# An antibody Fv against a Burkholderia pseudomallei fimbrial protein

A glutamate in a loop of this Burkholderia pseudomallei fimbrial protein meets the antibody's CDR-H2. Beside it runs a strand bearing valine and proline, and elsewhere in the site an asparagine faces CDR-L3.

Target sequence: GATAFDISVSCDEYAGNVVTSFEHGPTANENGNLDVEDPNDGQSATGVQIQLVNGDVSPIKVGDLSTMKTVPVEASTPTPIPFFARYYATGKSGAGKVRTHVTFVIQML

Starting Fv: VH: QVQLQESGPGLVKPSQTLSLTCTVSAYIFSPGYTWNWIRQHPGKGLEWIGYILYRGSTNYNPSLKSRVTISRDTSKNQFSLKLSSVTAADTAVYYCARDNYWIPEDSWGQGTTLTVSS VL: DIQMTQSPSSLSASVGDRVTITCRASQNTLNHVAWYQQKPGKVPKPLIYSASTLFSGVPSRFSGSGSGTDFTLTISSLQPEDVATYFCHQDLTTPYTFGAGTKLELK

A model of the two together, with the target as the first chain:
Amino acid sequence: GATAFDISVSCDEYAGNVVTSFEHGPTANENGNLDVEDPNDGQSATGVQIQLVNGDVSPIKVGDLSTMKTVPVEASTPTPIPFFARYYATGKSGAGKVRTHVTFVIQML
Amino acid sequence: QVQLQESGPGLVKPSQTLSLTCTVSAYIFSPGYTWNWIRQHPGKGLEWIGYILYRGSTNYNPSLKSRVTISRDTSKNQFSLKLSSVTAADTAVYYCARDNYWIPEDSWGQGTTLTVSS
Amino acid sequence: DIQMTQSPSSLSASVGDRVTITCRASQNTLNHVAWYQQKPGKVPKPLIYSASTLFSGVPSRFSGSGSGTDFTLTISSLQPEDVATYFCHQDLTTPYTFGAGTKLELK
């Protein structure tokens, strides 16, 4: 299944479109997914990646802004931007801990 | 299925203020959408005028910003356009439209013709 | 502001022809491009959103392609009912903008 999460954006004076940019970093891979951290610690899951997904269930490729949705925000008003994280199988899965991370930036458009 | 219907005077004299209303039916005025005004000059393309959001925030085309006001009346399920100091250049078909900024599902009214003539 | 430059301005084609219409944006649109069909005397009708996704009920002969700044609407086999003016549209950033339109006629 997929795990839901929001990024809430509140801007003091800005009103207009924003886009969430998930940054290409140490866990980001060539499939546009996120790798499990510490893969060789004997406790971490194998054969699985984490795929980020927009609120409309369209897939995100980390580092590729063309896969992101734009959202109009109102000044001084929290705007939740919905996302999902889901497991993406890359082969035979091995049970274990799943921990990953990604940096995001909110770009004003 | 959401339905939008424009209403307005049809004819306006130069220098007056155009006032149009879009009535939304089958669905209520709600968050998650932009509520747009768009116009089409005779024999020409489409020009986005602006939108209003559920909480009242607006965004206008800079070319029209000094003359345009978009407002809403949530109790009547309506949003409205006022365009001041009209000239013959404002003669166009005016459309209202709703767009869902997650999965665009454009719903347009039928359009209403406005003629600016002395 | 993002300008949408559409070509050709008009074209004539025969029933069954493959038709392509192009649109170039002055800046990266992040694929926030839609295509509209406007038949004579009618309101514009959406065909494509997010550059390549068909709106519900749109015949499969319509397709969209492209990314970033260059986009194409294709009709794989032209039908008589496809006589219309077609517009591209960006909704990445305000002011939202349309191409000038492509008038498609039958030969």

All structures and binding outcomes here are computed, and none has been measured. Binder residues carry HC for the heavy chain or LC for the light chain, numbered sequentially along each; unprefixed residues belong to the target. Each mutant is built on and compared with the incumbent, the best design so far.

## The CDR3 loops and their neighbours

LC L92->P changes a CDR-L3 leucine that rests on L109 and hydrogen-bonds to N17 through its backbone. The variant is predicted to bind the target about as well, and the starting design stays. Proline keeps those contacts and also touches N17 and T70, suggesting that the backbone bond does not need leucine.

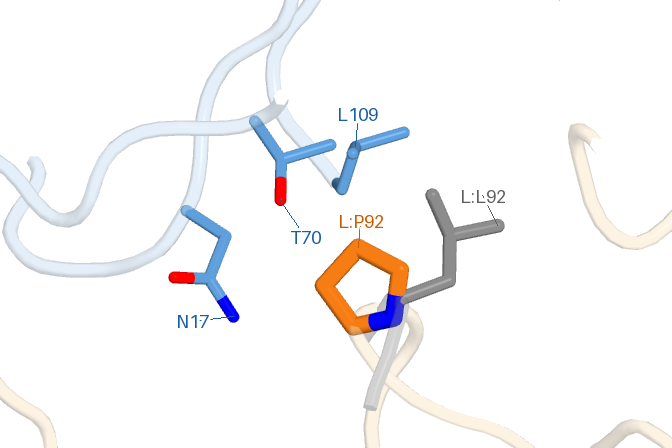
LC L92->P beside N17, T70 and L109, with the old side chain gray, the new one orange and target residues blue. Throughout, dashed lines are the polar contacts of just the one model drawn; the text counts only contacts that most of the models share.

HC W102->K/LC H32->N replaces a CDR-H3 tryptophan lying against K69, V71, I81 and P82, and a CDR-L1 histidine that bonds to the M68 backbone and touches K69 and T70. The pair greatly weakens predicted affinity and is dropped. No reliable pose emerges. Lysine plausibly suits a largely nonpolar patch beside K69 poorly, but the histidine's loss may matter too.

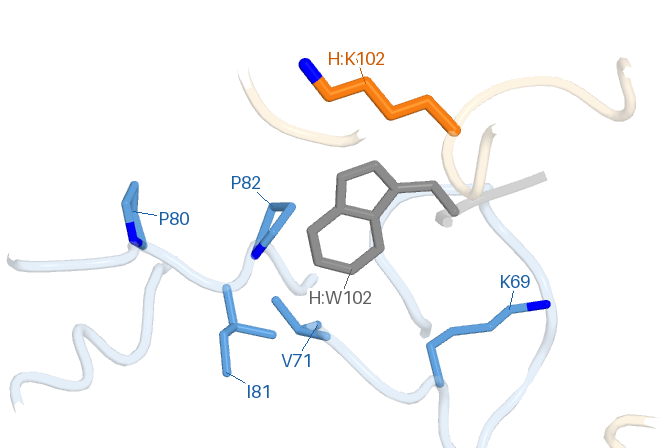
HC W102->K laid onto the earlier pose, with K69, V71, P80, I81 and P82.

HC Y33->I/HC Y101->H alters a CDR-H1 tyrosine with no lasting target contact and a CDR-H3 tyrosine resting on V71 and P72. Together they raise computed affinity, and the mutant becomes the incumbent. HC I33 still makes no steady contact, HC H101 keeps P72, HC T34 joins it there, and HC I103 leaves D56. These shifts do not clearly explain the gain.

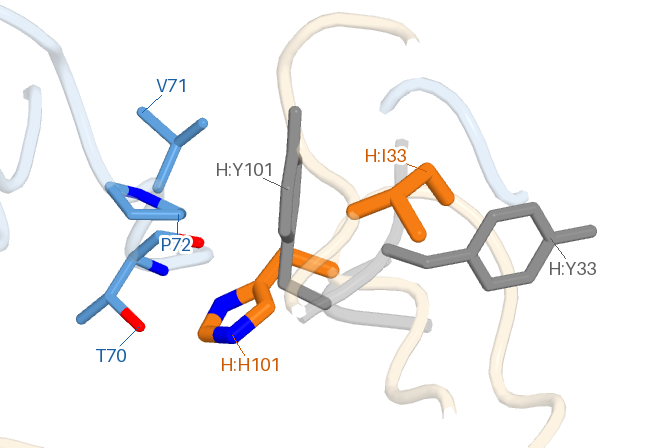
HC Y33->I/HC Y101->H with T70, V71 and P72.

## CDR-H1 and CDR-H2 along V71 to E74

HC G32->F/HC S57->H/HC I103->Y/LC H32->L spans four loops. HC G32 grazes V71 and P72, HC S57 hydrogen-bonds to E74, HC I103 has no steady partner, and LC H32 bonds to the M68 backbone. This mutant falls far short of the incumbent in predicted binding and is discarded. Its placement is uncertain; added bulk and lost polar groups are both possible causes.

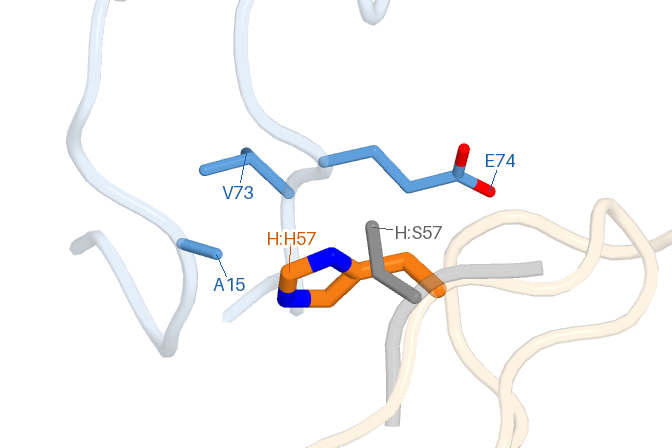
HC S57->H with A15, V73 and E74.

HC P31->I/LC L92->P changes a CDR-H1 proline that skims T79 and revisits the leucine against L109. With both in place, predicted binding rises, and both are kept. HC I31 reaches V71, LC P92 retains the backbone bond to N17, and HC W102 gains contacts with G55 and K69, although CDR-H2 loses backbone bonds to E74. Since LC L92->P alone is neutral in the starting design, isoleucine's nonpolar contact is the likelier contributor, though the backgrounds differ.

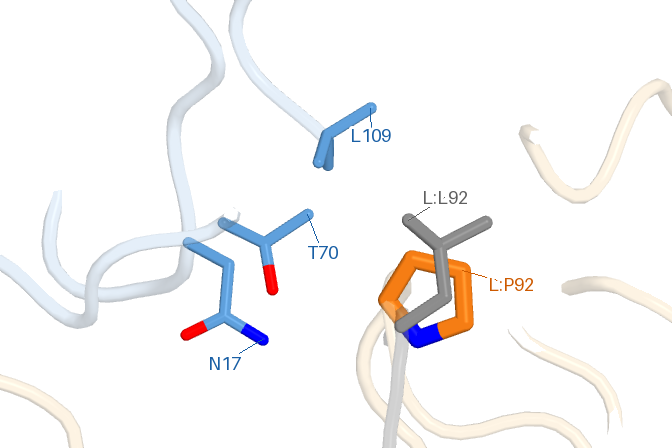
LC L92->P with N17, T70 and L109.

HC Y51->F removes the hydroxyl from a CDR-H2 tyrosine in marginal contact with G16, N17 and P72. The variant is predicted to bind better and becomes the incumbent. Phenylalanine only brushes G16, but HC L53 now meets V73, and the HC Y54 and HC R55 backbones bond to E74. The benefit may be indirect, with the loop settling more closely around the glutamate.

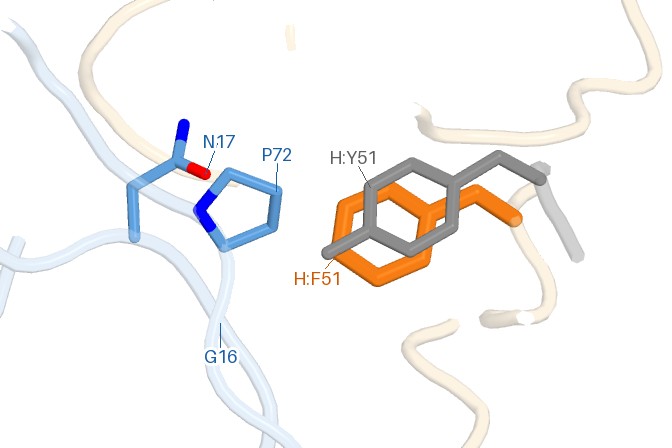
HC Y51->F with G16, N17 and P72.

## Around N17, V71 and E74

LC D91->G removes the side chain of a CDR-L3 aspartate whose backbone bonds to N17. This leaves predicted affinity about as it is, and aspartate stays. Glycine makes no steady contact, but HC F51 and HC H101 now touch N17, perhaps compensating.

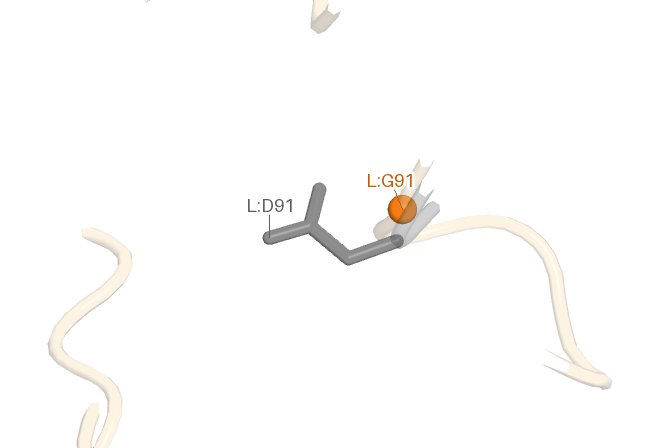
LC D91->G, with no target residue close enough to be drawn.

HC G56->H/HC W102->F changes a CDR-H2 glycine at the edge of E74 and the tryptophan covering G55, D56, K69, V71, I81 and P82. The pair keeps computed affinity roughly unchanged and is not adopted. Histidine remains peripheral, while phenylalanine preserves the backbone bond to K69 and all the packing except I81. A smaller aromatic ring apparently serves this patch adequately.

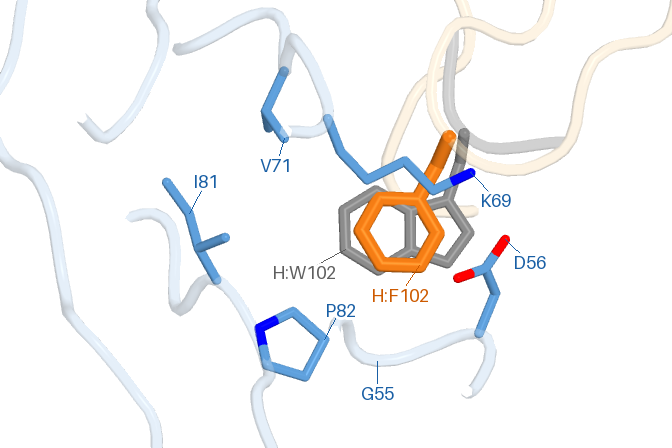
HC W102->F with G55, D56, K69, V71, I81 and P82.

HC S57->W/LC P92->R replaces the serine that bonds to E74 and the A75 backbone, and the proline that bonds to N17 and touches T70. The mutant underperforms the incumbent by a wide margin in predicted binding and is rejected. It cannot be placed with confidence. Either large side chain could crowd a site where a compact residue allows close hydrogen bonding.

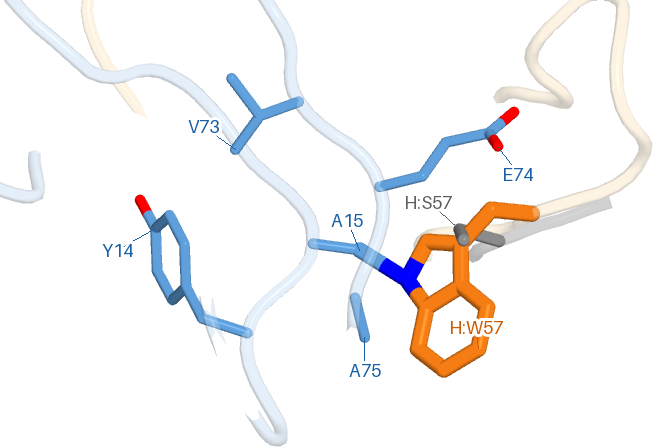
HC S57->W with Y14, A15, V73, E74 and A75.

## The CDR1 loops at P72 and L65

HC G32->S adds a small polar side chain where glycine just reaches P72. With serine in place, predicted binding stays level, and glycine is retained. Serine touches P72 just as lightly, so it seems to fit without contributing much.

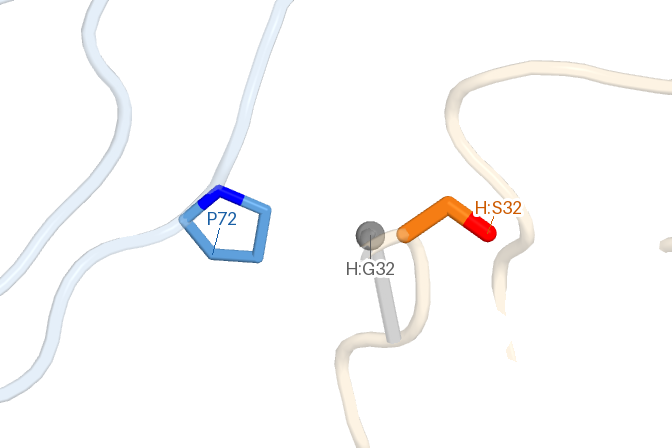
HC G32->S with P72.

HC I31->S/HC R55->G/LC L30->V/LC H32->E affects both chains. HC I31 lies on V71, HC R55 on E74, and LC L30 on V19 and L65, while LC H32 bonds to the M68 backbone and touches T70. The variant is predicted to bind worse and is set aside. HC S31 and LC E32 lose steady contact, HC G55 keeps only its backbone bond, and LC V30 no longer reaches V19. These combined losses probably account for the decline.

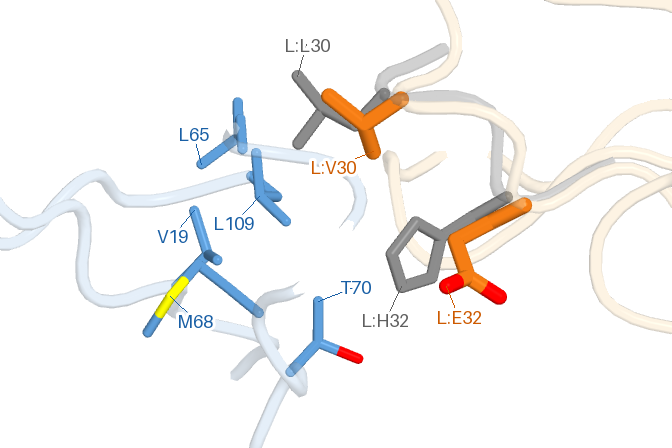
LC L30->V/LC H32->E with V19, L65, M68, T70 and L109.

HC I31->F/HC R55->A/HC S57->A/LC L30->V again alters the partners of V71, E74, V19 and L65, now including the serine bonded to E74 and A75. This set sharply weakens predicted affinity, and the incumbent stands. HC F31 spreads over V71, I81 and P82, while HC W102 loses I81 and LC V30 misses V19. The alanines keep their backbone bonds to E74, but the serine hydroxyl's bonds vanish and HC L53 leaves P72 and V73. A loosened CDR-H2 is a plausible cause, though no change is isolated.

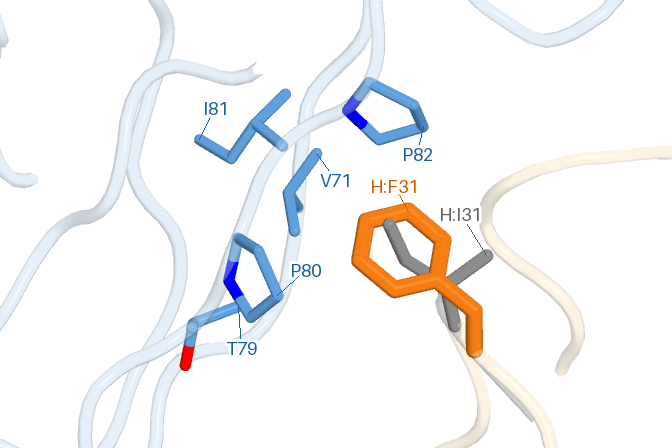
HC I31->F with V71, T79, P80, I81 and P82.

## Y14, N17 and the helix at S66

HC R55->L/HC H101->T/LC L30->M/LC T94->Q replaces the arginine against E74, the histidine that bonds to T70 and touches P72, the leucine on V19 and L65, and a CDR-L3 threonine grazing L109. Together the changes raise predicted affinity, and all are carried forward. LC Q94 hydrogen-bonds to Y14 and to the side chain and backbone of N17, and LC M30 extends to L109. HC L55 preserves the E74 contacts, HC T101 bonds to the T70 backbone, and HC I31 shifts from V71 to T79 and P80. Glutamine's amide, both donor and acceptor, suits its polar neighbours and may contribute, but the gain belongs to the set.

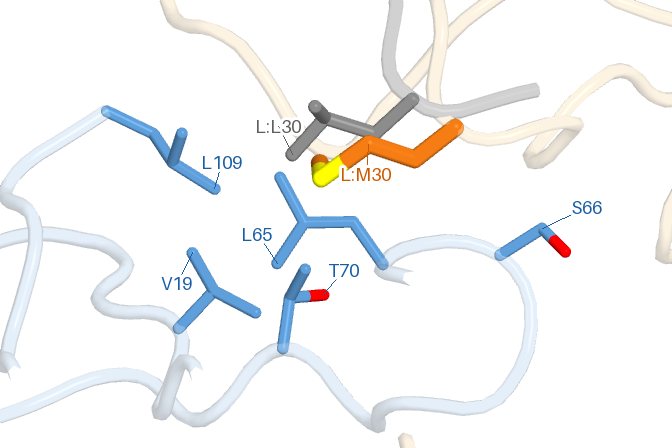
LC L30->M with V19, L65, S66, T70 and L109.

LC N31->A shortens a CDR-L1 asparagine resting on S66 in the helix. This mutant matches the incumbent in predicted binding, so asparagine stays. Alanine scarcely reaches S66, which suggests that this contact is worth little.

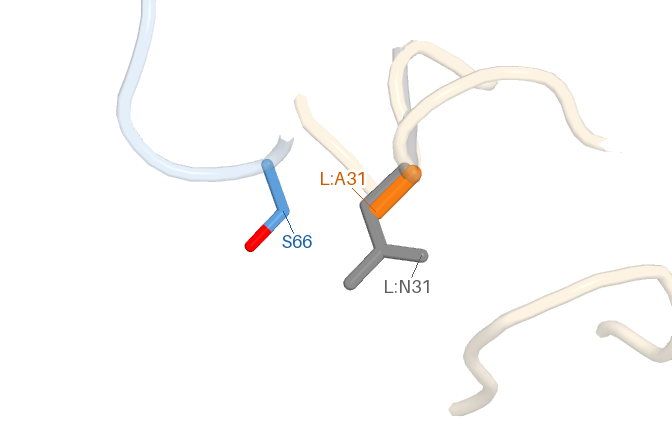
LC N31->A with S66.

HC L55->Y/HC N59->W/LC N31->S/LC Q94->S changes the leucine against E74, a CDR-H2 asparagine bonded to the A15 backbone, the asparagine on S66, and the glutamine bridging Y14 and N17. With these in place, predicted binding falls, and none is kept. HC Y55 holds the E74 contacts, and HC W59 keeps the A15 bond while covering A15, G16, N17 and L109. Both serines hardly meet the target. Losing glutamine's hydrogen bonds may outweigh the added aromatic packing.

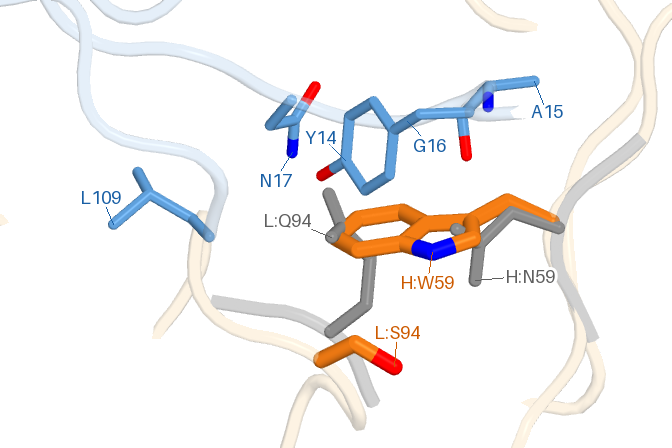
HC N59->W/LC Q94->S with Y14, A15, G16, N17 and L109.

## The whole interface

The best design carries HC P31->I/HC Y33->I/HC Y51->F/HC R55->L/HC Y101->T/LC L30->M/LC L92->P/LC T94->Q. It is predicted to bind far better than the starting Fv, with a confidently modelled interface.

Final Fv: VH: QVQLQESGPGLVKPSQTLSLTCTVSAYIFSIGITWNWIRQHPGKGLEWIGFILYLGSTNYNPSLKSRVTISRDTSKNQFSLKLSSVTAADTAVYYCARDNTWIPEDSWGQGTTLTVSS VL: DIQMTQSPSSLSASVGDRVTITCRASQNTMNHVAWYQQKPGKVPKPLIYSASTLFSGVPSRFSGSGSGTDFTLTISSLQPEDVATYFCHQDPTQPYTFGAGTKLELK

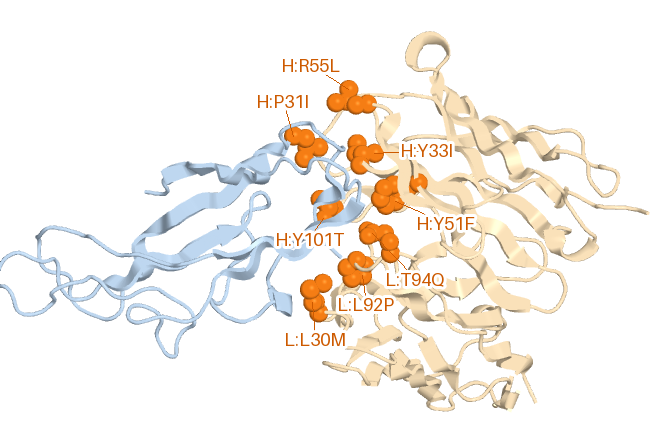
The final complex, with the target pale blue, the binder pale orange and side chains that differ from the start as orange spheres.

The predictions favor a CDR-H2 that surrounds E74 with backbone hydrogen bonds and the small hydroxyl side chain of HC S57. A positive charge at HC 55 appears unnecessary, and phenylalanine is preferred to tyrosine at HC 51. For the nonpolar surfaces, they favor an aromatic ring at HC 102 over V71 and P82, with hydrophobic side chains at HC 31 near P80, HC 53 on P72 and V73, and LC 30 against V19 and L65.

At the polar sites, they favor LC H32 at the M68 backbone, HC T101 at the T70 backbone, and a CDR-L3 that meets N17 through LC Q94, LC Y96 and the backbones of LC 91 and LC 92. The side chains at LC 31 and LC 91 seem to matter little. The changes to avoid, each seen only in combination, are lysine at HC 102, arginine at LC 92, bulk or a missing hydroxyl at HC 57, replacement of LC H32, and shortening at LC 30 or LC 94.